# Minibinder edits against a Vibrio MarR family regulator

The target was a MarR family winged helix-turn-helix transcriptional regulator from Vibrio.

Target sequence: MNRNSLEQQIAHLTQSIRENISKDLIKRGITLTFYQSLVLFRVAEKTPCTAHDVVVTTKKDKAQITRLVNDLIAIGYLDREPNPADKRQLLLTLTAEGQECYEEIRAIRQKISEKMTQGIAPEQQQQMLSWIQVMENNLSH

Starting binder: MPSPEERRERAREQLEQLRAALDAGDVEAYADFVGGDPDDPDEKALGERYREIREELVRELEAE

A model of the two together, with the target as the first chain:
Amino acid sequence: MNRNSLEQQIAHLTQSIRENISKDLIKRGITLTFYQSLVLFRVAEKTPCTAHDVVVTTKKDKAQITRLVNDLIAIGYLDREPNPADKRQLLLTLTAEGQECYEEIRAIRQKISEKMTQGIAPEQQQQMLSWIQVMENNLSH
Amino acid sequence: MPSPEERRERAREQLEQLRAALDAGDVEAYADFVGGDPDDPDEKALGERYREIREELVRELEAE
């Protein structure tokens, strides 16, 4: 049906994944936007985590990340601590409430991953991951 | 943990916030909401897509 390049098809799949995540956030009454949920998820998965780490992993600009982090702190899901190694660089941690929310987001992402890979054998899934890694390496230098 | 009724109420509130952002043409707000890219040159088509998604979710929420 769609004759676009591989790059365009990957972009379309990425948008479908994001749509499914945001639908499930809303259905569960998780009061976060998609990008707020992404930042929370990235902080939960990197220890220790700085705002710079979030900029790198999300590829959003620093001003956008600062806003999203401030939103999550205001909601009560993140805390900031000074970084003893570099006082200009803050460390980000989850609060207890943030950890609970992260676990719901993780469950959403697991469900979507299982749904999208139905009919693909585990060996084929590993081959796909390998190809994605090659493509990412090709684009990074 | 929120009750099922509290979760539905929060869902309705979020869907109303999304509607308001779409109606205002606030690209950054609705892209943040549904994981779009505010820098995508096709943002008008994306706004139409997000309105369809919202309508779908409203129907699903009302069926419950």

All structures and changes in binding described here were predicted by computation, and none was confirmed by measurement.

## 1. A11K and D32N

In the first parent, the starting binder, A11 in helix 1 rested against target I26. D32 in helix 2 formed a salt bridge with target R67, lay against target Y35 and made backbone hydrogen bonds with target F34 and Y35. The mutant's predicted affinity, compared with the parent's, was far lower. It could not be placed reliably on the target. Lysine may have crowded I26, or neutral asparagine may have cost the salt bridge.

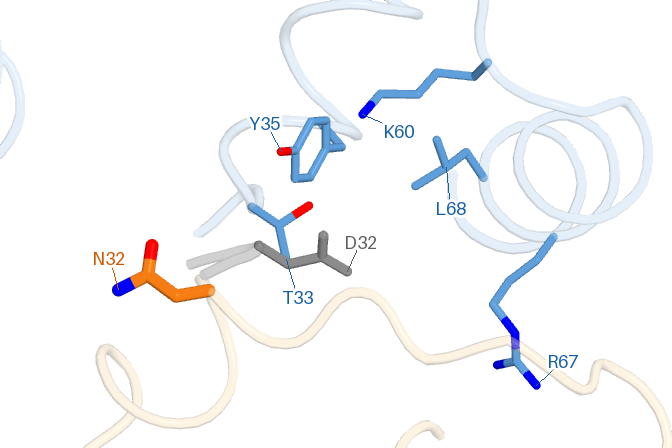
D32N near target Y35 and R67, with the old side chain in gray, the new one in orange and target residues in blue. Throughout, dashed lines are the polar contacts of just the one model drawn; the description keeps to bonds found in a majority of the models.

## 2. R7K and L57E

Binder R7 in helix 1 lay along target R28, hydrogen-bonded to its backbone and paired with target E104. L57 in helix 3 contacted target K23, I26 and K27. When introduced together, the edits severely impaired predicted binding. No dependable complex emerged. Lysine lacks arginine's broad hydrogen-bonding group, and glutamate would put a charge beside nonpolar I26, so either could have been responsible.

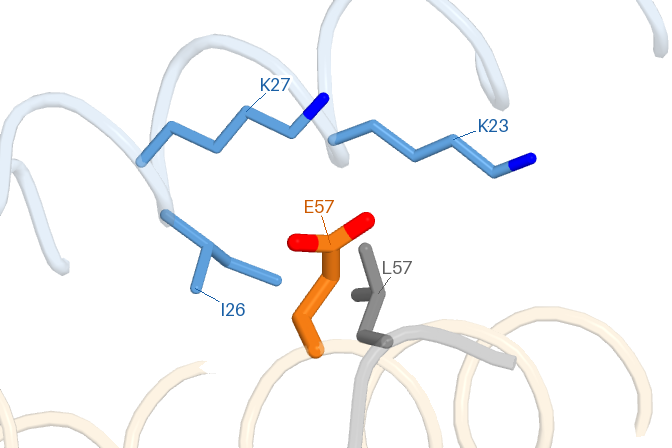
L57E beside target K23, I26 and K27.

## 3. A11G and R49K

Binder A11 touched target I26, while R49 in helix 3 formed a salt bridge with target E19, close to the like charge of target K23. The edits left the design a much weaker binder in the prediction, with no well-defined docking position. Glycine removes a methyl group and tends to loosen helices, and lysine may have reached E19 less well.

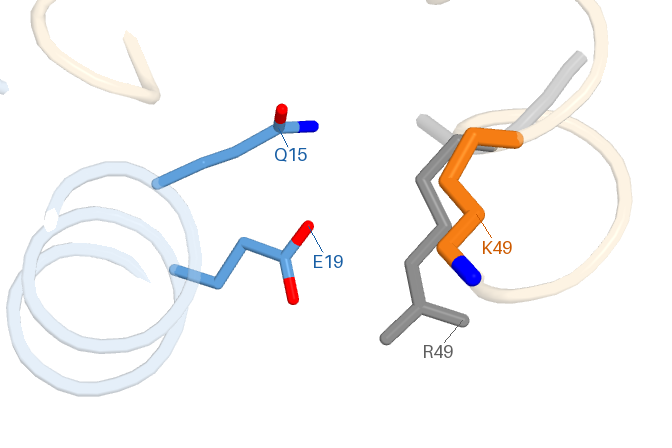
R49K near target Q15 and E19, with the mutant laid onto the parent's pose.

## 4. R7W

This edit alone replaced the binder arginine that engaged target R28 and E104. Its predicted consequence was worse binding. W7 still leaned on R28, but the hydrogen bond to that residue's backbone and the salt bridge with E104 were gone. A new hydrogen bond from binder D32 to target T33 did not compensate, which suggested that arginine's polar interactions mattered more than its bulk.

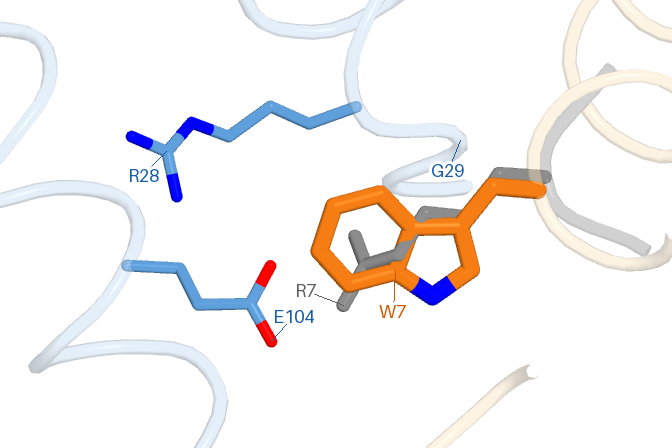
R7W next to target R28, G29 and E104.

## 5. R7Y and F33L

Besides changing R7, the partner of target R28 and E104, this mutant altered binder F33 in helix 2. F33 sat against target I26 and T33 and shared a backbone hydrogen bond with target F34. With both edits, affinity was expected to fall sharply. The binding arrangement was too uncertain to read. Tyrosine cannot form the salt bridge, and leucine may have filled the ring's space poorly.

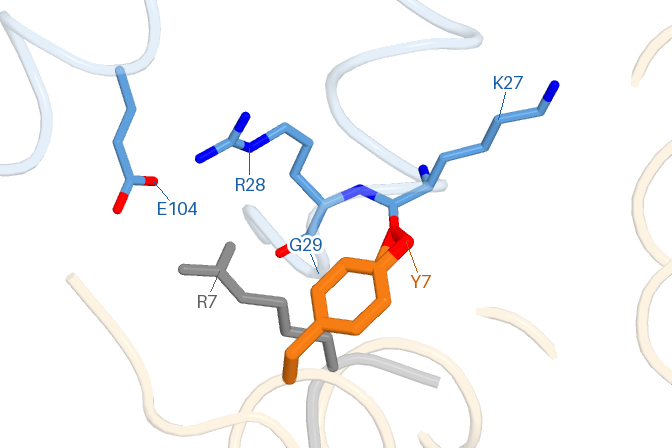
R7Y near target R28 and E104.

## 6. V34A and R49E

Binder V34, at the end of helix 2, only brushed target R18, E19, S22 and F34, while R49 paired with target E19. Taken together, the edits appeared to disfavor binding strongly in the model, which found no trustworthy placement. Facing E19 with another negative charge was a plausible cause, though the smaller alanine could have contributed.

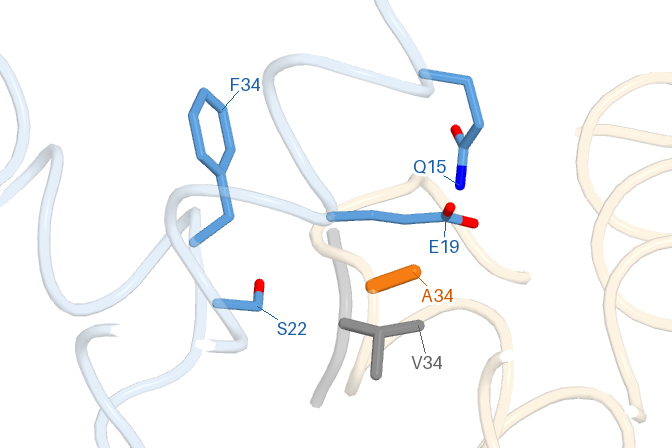
V34A among target Q15, E19, S22 and F34.

## 7. A31W

Binder A31 in helix 2 made only glancing contact with target Y35. The mutant's affinity was predicted to be lower than the parent's. W31 found no lasting partner on the target, and binder R49 no longer sat near the like charge of target K23. These contacts did not explain the decline.

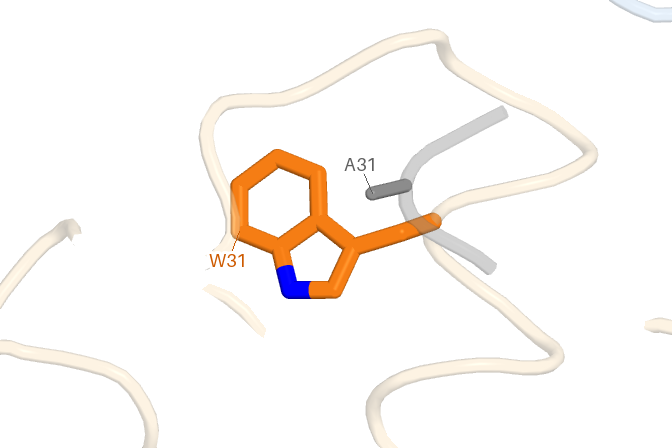
A31W, with no target residue close enough to be drawn.

## 8. R7I, F33L and Y50Q

Binder R7 engaged target R28 and E104, F33 lay against target I26 and T33, and Y50 in helix 3 grazed target Q15. Once introduced, the edits greatly impaired modelled binding, and the binder's position became uncertain. Isoleucine can make neither of arginine's polar interactions, but its effect could not be separated from the loss of the aromatic rings.

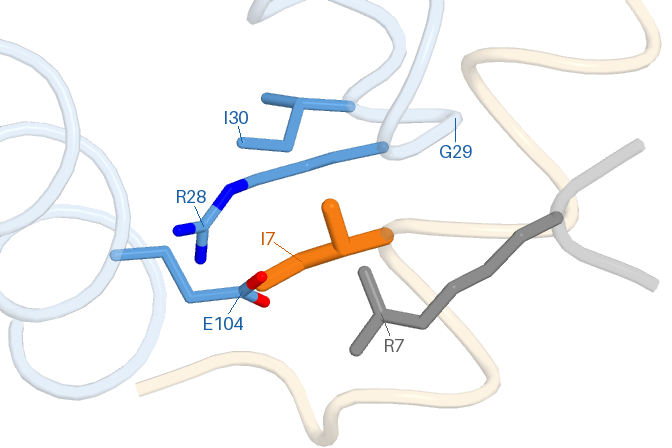
R7I near target R28 and E104, with the mutant superimposed on the parent's pose.

## 9. Q14R, D32V and F33L

Binder Q14 in helix 1 hydrogen-bonded to the backbone of target I30 and rested on target T31. D32 paired with target R67, and F33 contacted target I26 and T33. The edits left the design a far weaker binder by prediction, without a credible docked structure. Every mutant containing F33L had fared this badly, but each had other plausible causes, here including the loss of D32's charge.

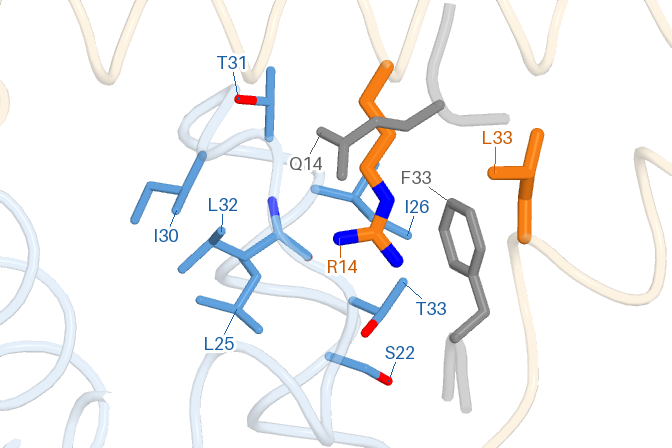
Q14R and F33L near target I26, I30, T31 and T33, with the mutant laid onto the parent's pose.

## 10. Q14M

Here only binder Q14 changed, the residue that met target T31 and the backbone of target I30. The predicted consequence was a large improvement in binding. M14 gave up the hydrogen bond and spread across target I26, G29, I30 and T31. A flexible, nonpolar side chain probably suited this largely hydrophobic patch better than an amide did. This mutant became the parent.

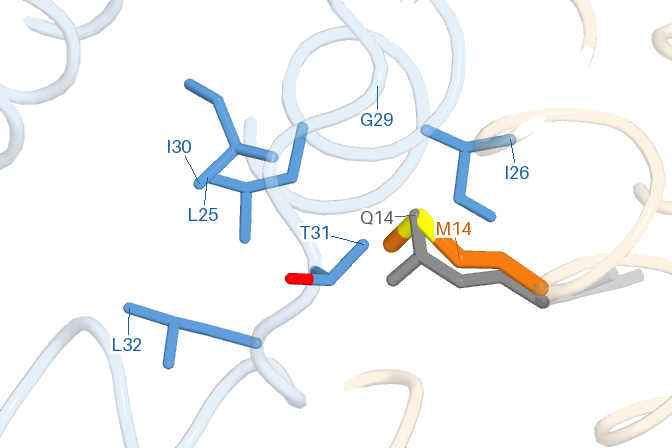
Q14M against target I26, G29, I30 and T31.

## 11. V34F

In the new parent, binder V34 touched target S22 and hydrogen-bonded to it through its own backbone. With V34F, affinity was expected to stay about the same. The new residue kept contact with S22, and its backbone bonded to target Q15 instead. Binder D32 gained contact with target T33, but M14 lost target G29 and F33 lost target I26. Gains and losses may have cancelled, and the parent was kept.

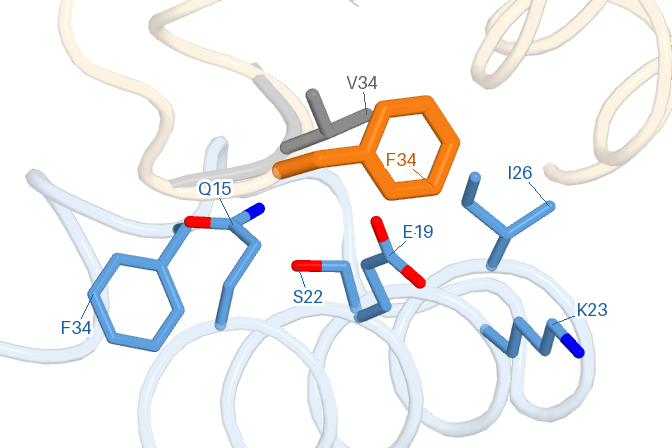
Binder V34F near target Q15, E19 and S22.

## 12. M14I and E56A

Binder M14 covered target I26, G29, I30 and T31, and E56 in helix 3 formed a salt bridge with target K23. As a pair, the edits appeared to disfavor binding in the prediction. I14 kept the other contacts but missed I30, and A56 made no stable contact with the target. The shorter, branched side chain, the missing salt bridge or both could have accounted for the drop.

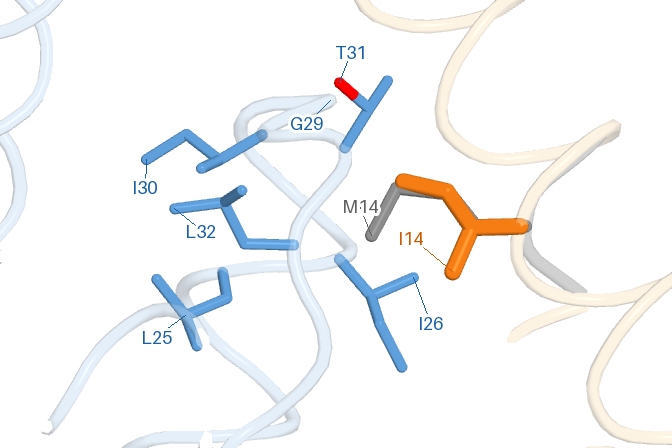
M14I beside target I26, G29, I30 and T31.

## 13. M14N, V34D and I53Y

Binder M14 lay on the patch from target I26 to T31, V34 met target S22, and I53 in helix 3 rested against target E19 and K23. The mutant's computed affinity was far below the parent's, and no reliable complex was obtained. Asparagine offers little nonpolar surface, aspartate may have been repelled by target E19, and tyrosine may have been too bulky.

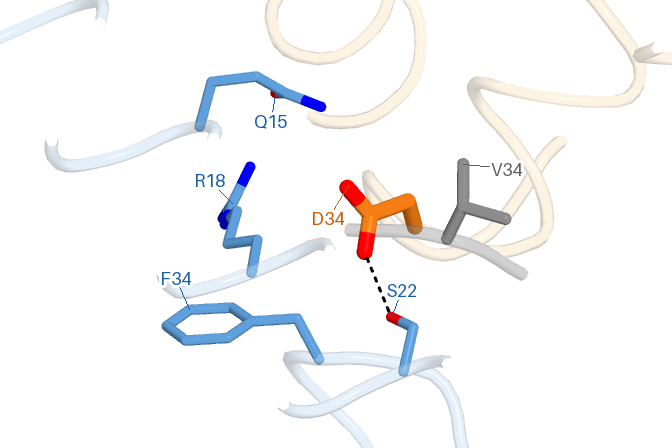
Binder V34D near target Q15, R18, S22 and F34.

## 14. Q17R, V34F and E64Q

Neither binder Q17 in helix 1 nor the C-terminal E64 had a steady partner on the target, while V34 contacted target S22. When introduced together, the edits improved predicted binding, and this mutant became the parent.

Binder F34 lay against target E19 and S22, R17 skimmed target T31 and T33, and Q64 stayed free of the target. M14 traded target I26, G29 and I30 for L32, and D32 gained contact with target T33. Since V34F alone had been about neutral, the gain probably needed at least one of the other edits, both of which made the acidic binder less negative.

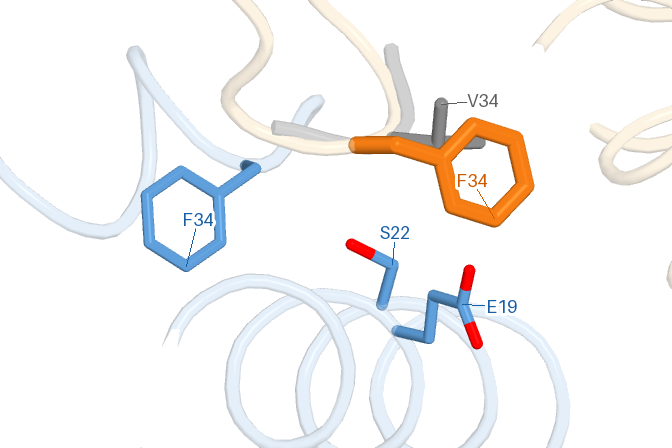
Binder V34F beside target E19, S22 and F34.

## 15. R17E and G35A

Binder R17 lightly touched target T31 and T33. G35, in the loop after helix 2, hydrogen-bonded through its backbone to target R18 and Y35. The edits left the design a much weaker binder in the model.

E17 had no steady contact. A35 pressed against target R18, F34 and Y35 without glycine's hydrogen bonds, and binder D32 lost its backbone bond to target F34. Among other shifts, M14 moved from target L32 back to I26. Even a methyl group may have disturbed the close backbone fit, although the charge reversal could also have mattered.

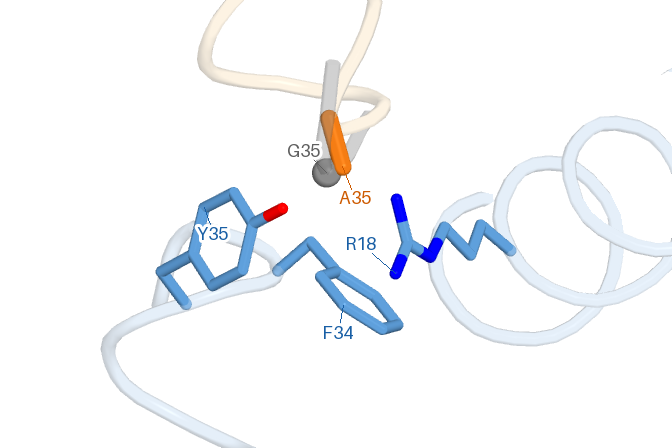
G35A against target R18, F34 and Y35.

## 16. F33N and G35Y

Binder F33 rested on target T33, with its backbone bonded to target S22 and F34. The backbone of G35 bonded to target R18 and Y35. For this pair, the predicted consequence was far worse binding.

N33 kept only the T33 contact. The new tyrosine touched target R18, L25, T33 and F34, but the hydrogen bonds at both edited positions disappeared. So did the bond from binder G36 to target Y35 and the salt bridge from D32 to target R67. Added side-chain contact apparently could not replace that polar network.

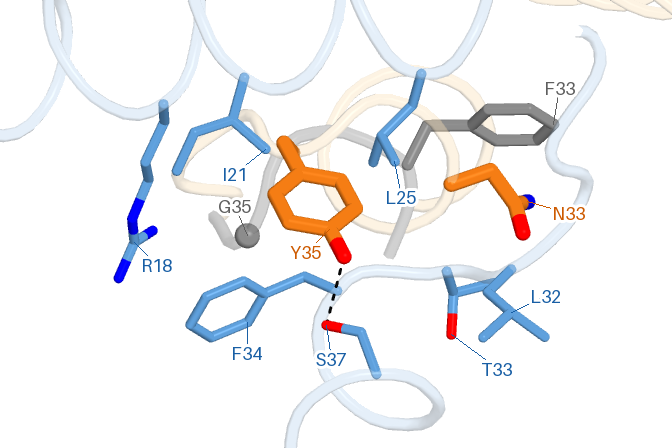
G35Y and F33N near target R18, L25, T33 and F34.

## 17. G36V

Binder G36, next along the loop, made a backbone hydrogen bond to target Y35. With valine there, affinity was expected to decrease. V36 only grazed target Q15 and Y35, the hydrogen bond was lost, and binder R49 no longer nestled against target E19. A branched residue probably could not adopt the backbone shape that glycine allowed.

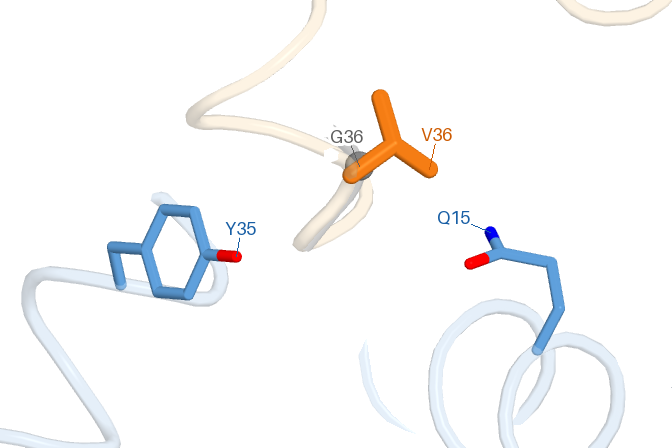
G36V near target Q15 and Y35.

## 18. G25E and L46M

Binder G25, in the loop between helices 1 and 2, had no steady contact with the target, and L46 in helix 3 just reached target Q15. Taken together, the edits appeared to favor binding in the prediction, and this mutant became the parent. M46 settled against Q15, binder Y50 lost a hydrogen bond to that residue, and E25 stayed clear of the target. Methionine's reach may have helped, but so might an indirect effect of E25.

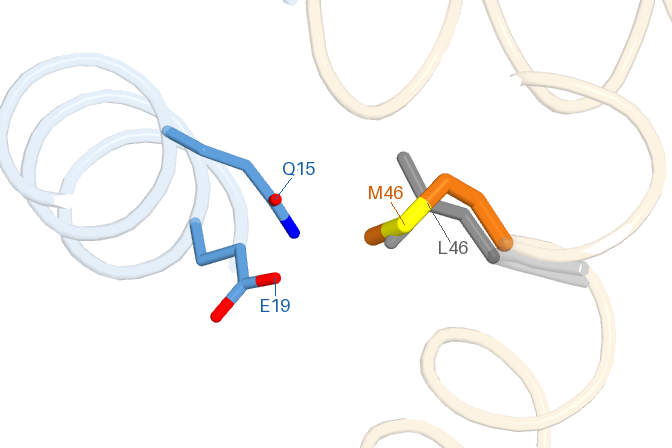
L46M near target Q15 and E19.

## 19. M46N

This edit replaced the binder methionine lying against target Q15. The mutant's predicted affinity was about the same as the parent's. N46 made no lasting contact, but binder Y50 and the backbone of binder F34 both gained hydrogen bonds to Q15. These may have compensated, and the methionine contact seemed dispensable. The parent was kept.

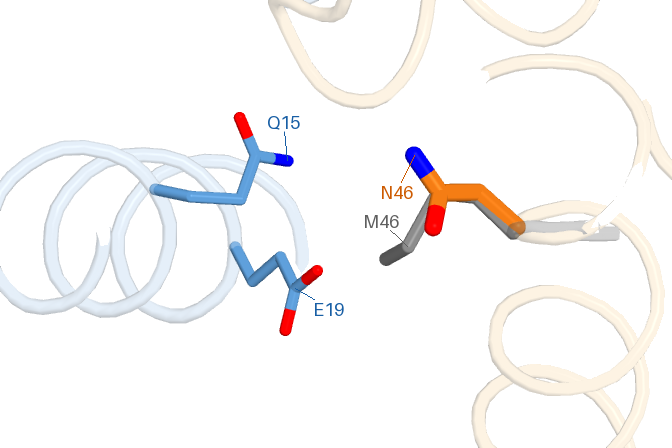
M46N near target Q15 and E19.

## The final design

The best design was mutant 18, carrying Q14M, Q17R, G25E, V34F, L46M and E64Q. It was predicted to bind far better than the starting binder, with a confidently modelled interface.

Final binder: MPSPEERRERAREMLERLRAALDAEDVEAYADFFGGDPDDPDEKAMGERYREIREELVRELEAQ

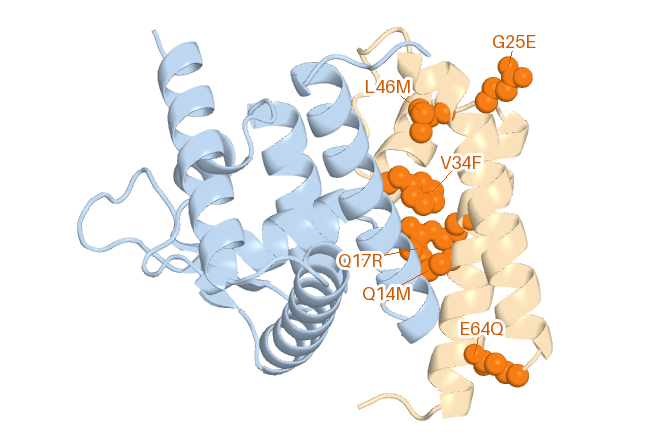
The final complex, with the target in pale blue, the binder in pale orange and side chains that differ from the start as orange spheres.

## What the predictions favored

In helix 1, the predictions favored arginine at binder position 7, engaging target R28 and E104, and flexible, nonpolar methionine at 14, finally against target T31 and L32. Q14M was the only edit to improve predicted binding alone. Binder A11 and L15 covered target I26.

Binder residues 32 to 36 held target R18, S22, F34 and Y35 through backbone hydrogen bonds. The predictions favored glycine at 36 and probably at 35, along with D32 and F33, although the last three were changed only alongside other edits. The salt bridge to target R67 finally came from binder E28.

Helix 3 matched the target's charges, with R49 facing E19, E56 facing K23 and E60 facing K27, while binder I53 and L57 supplied nonpolar contact. Binder position 34 accepted valine or phenylalanine, and 46 methionine or asparagine.

The predictions argued against replacing binder R7, adding side chains to the glycine loop or putting tryptophan at 31. Less certainly, because the evidence came from combined edits, they disfavored breaking helix 3's salt bridges or placing polar side chains at binder positions 11, 14, 33 and 57.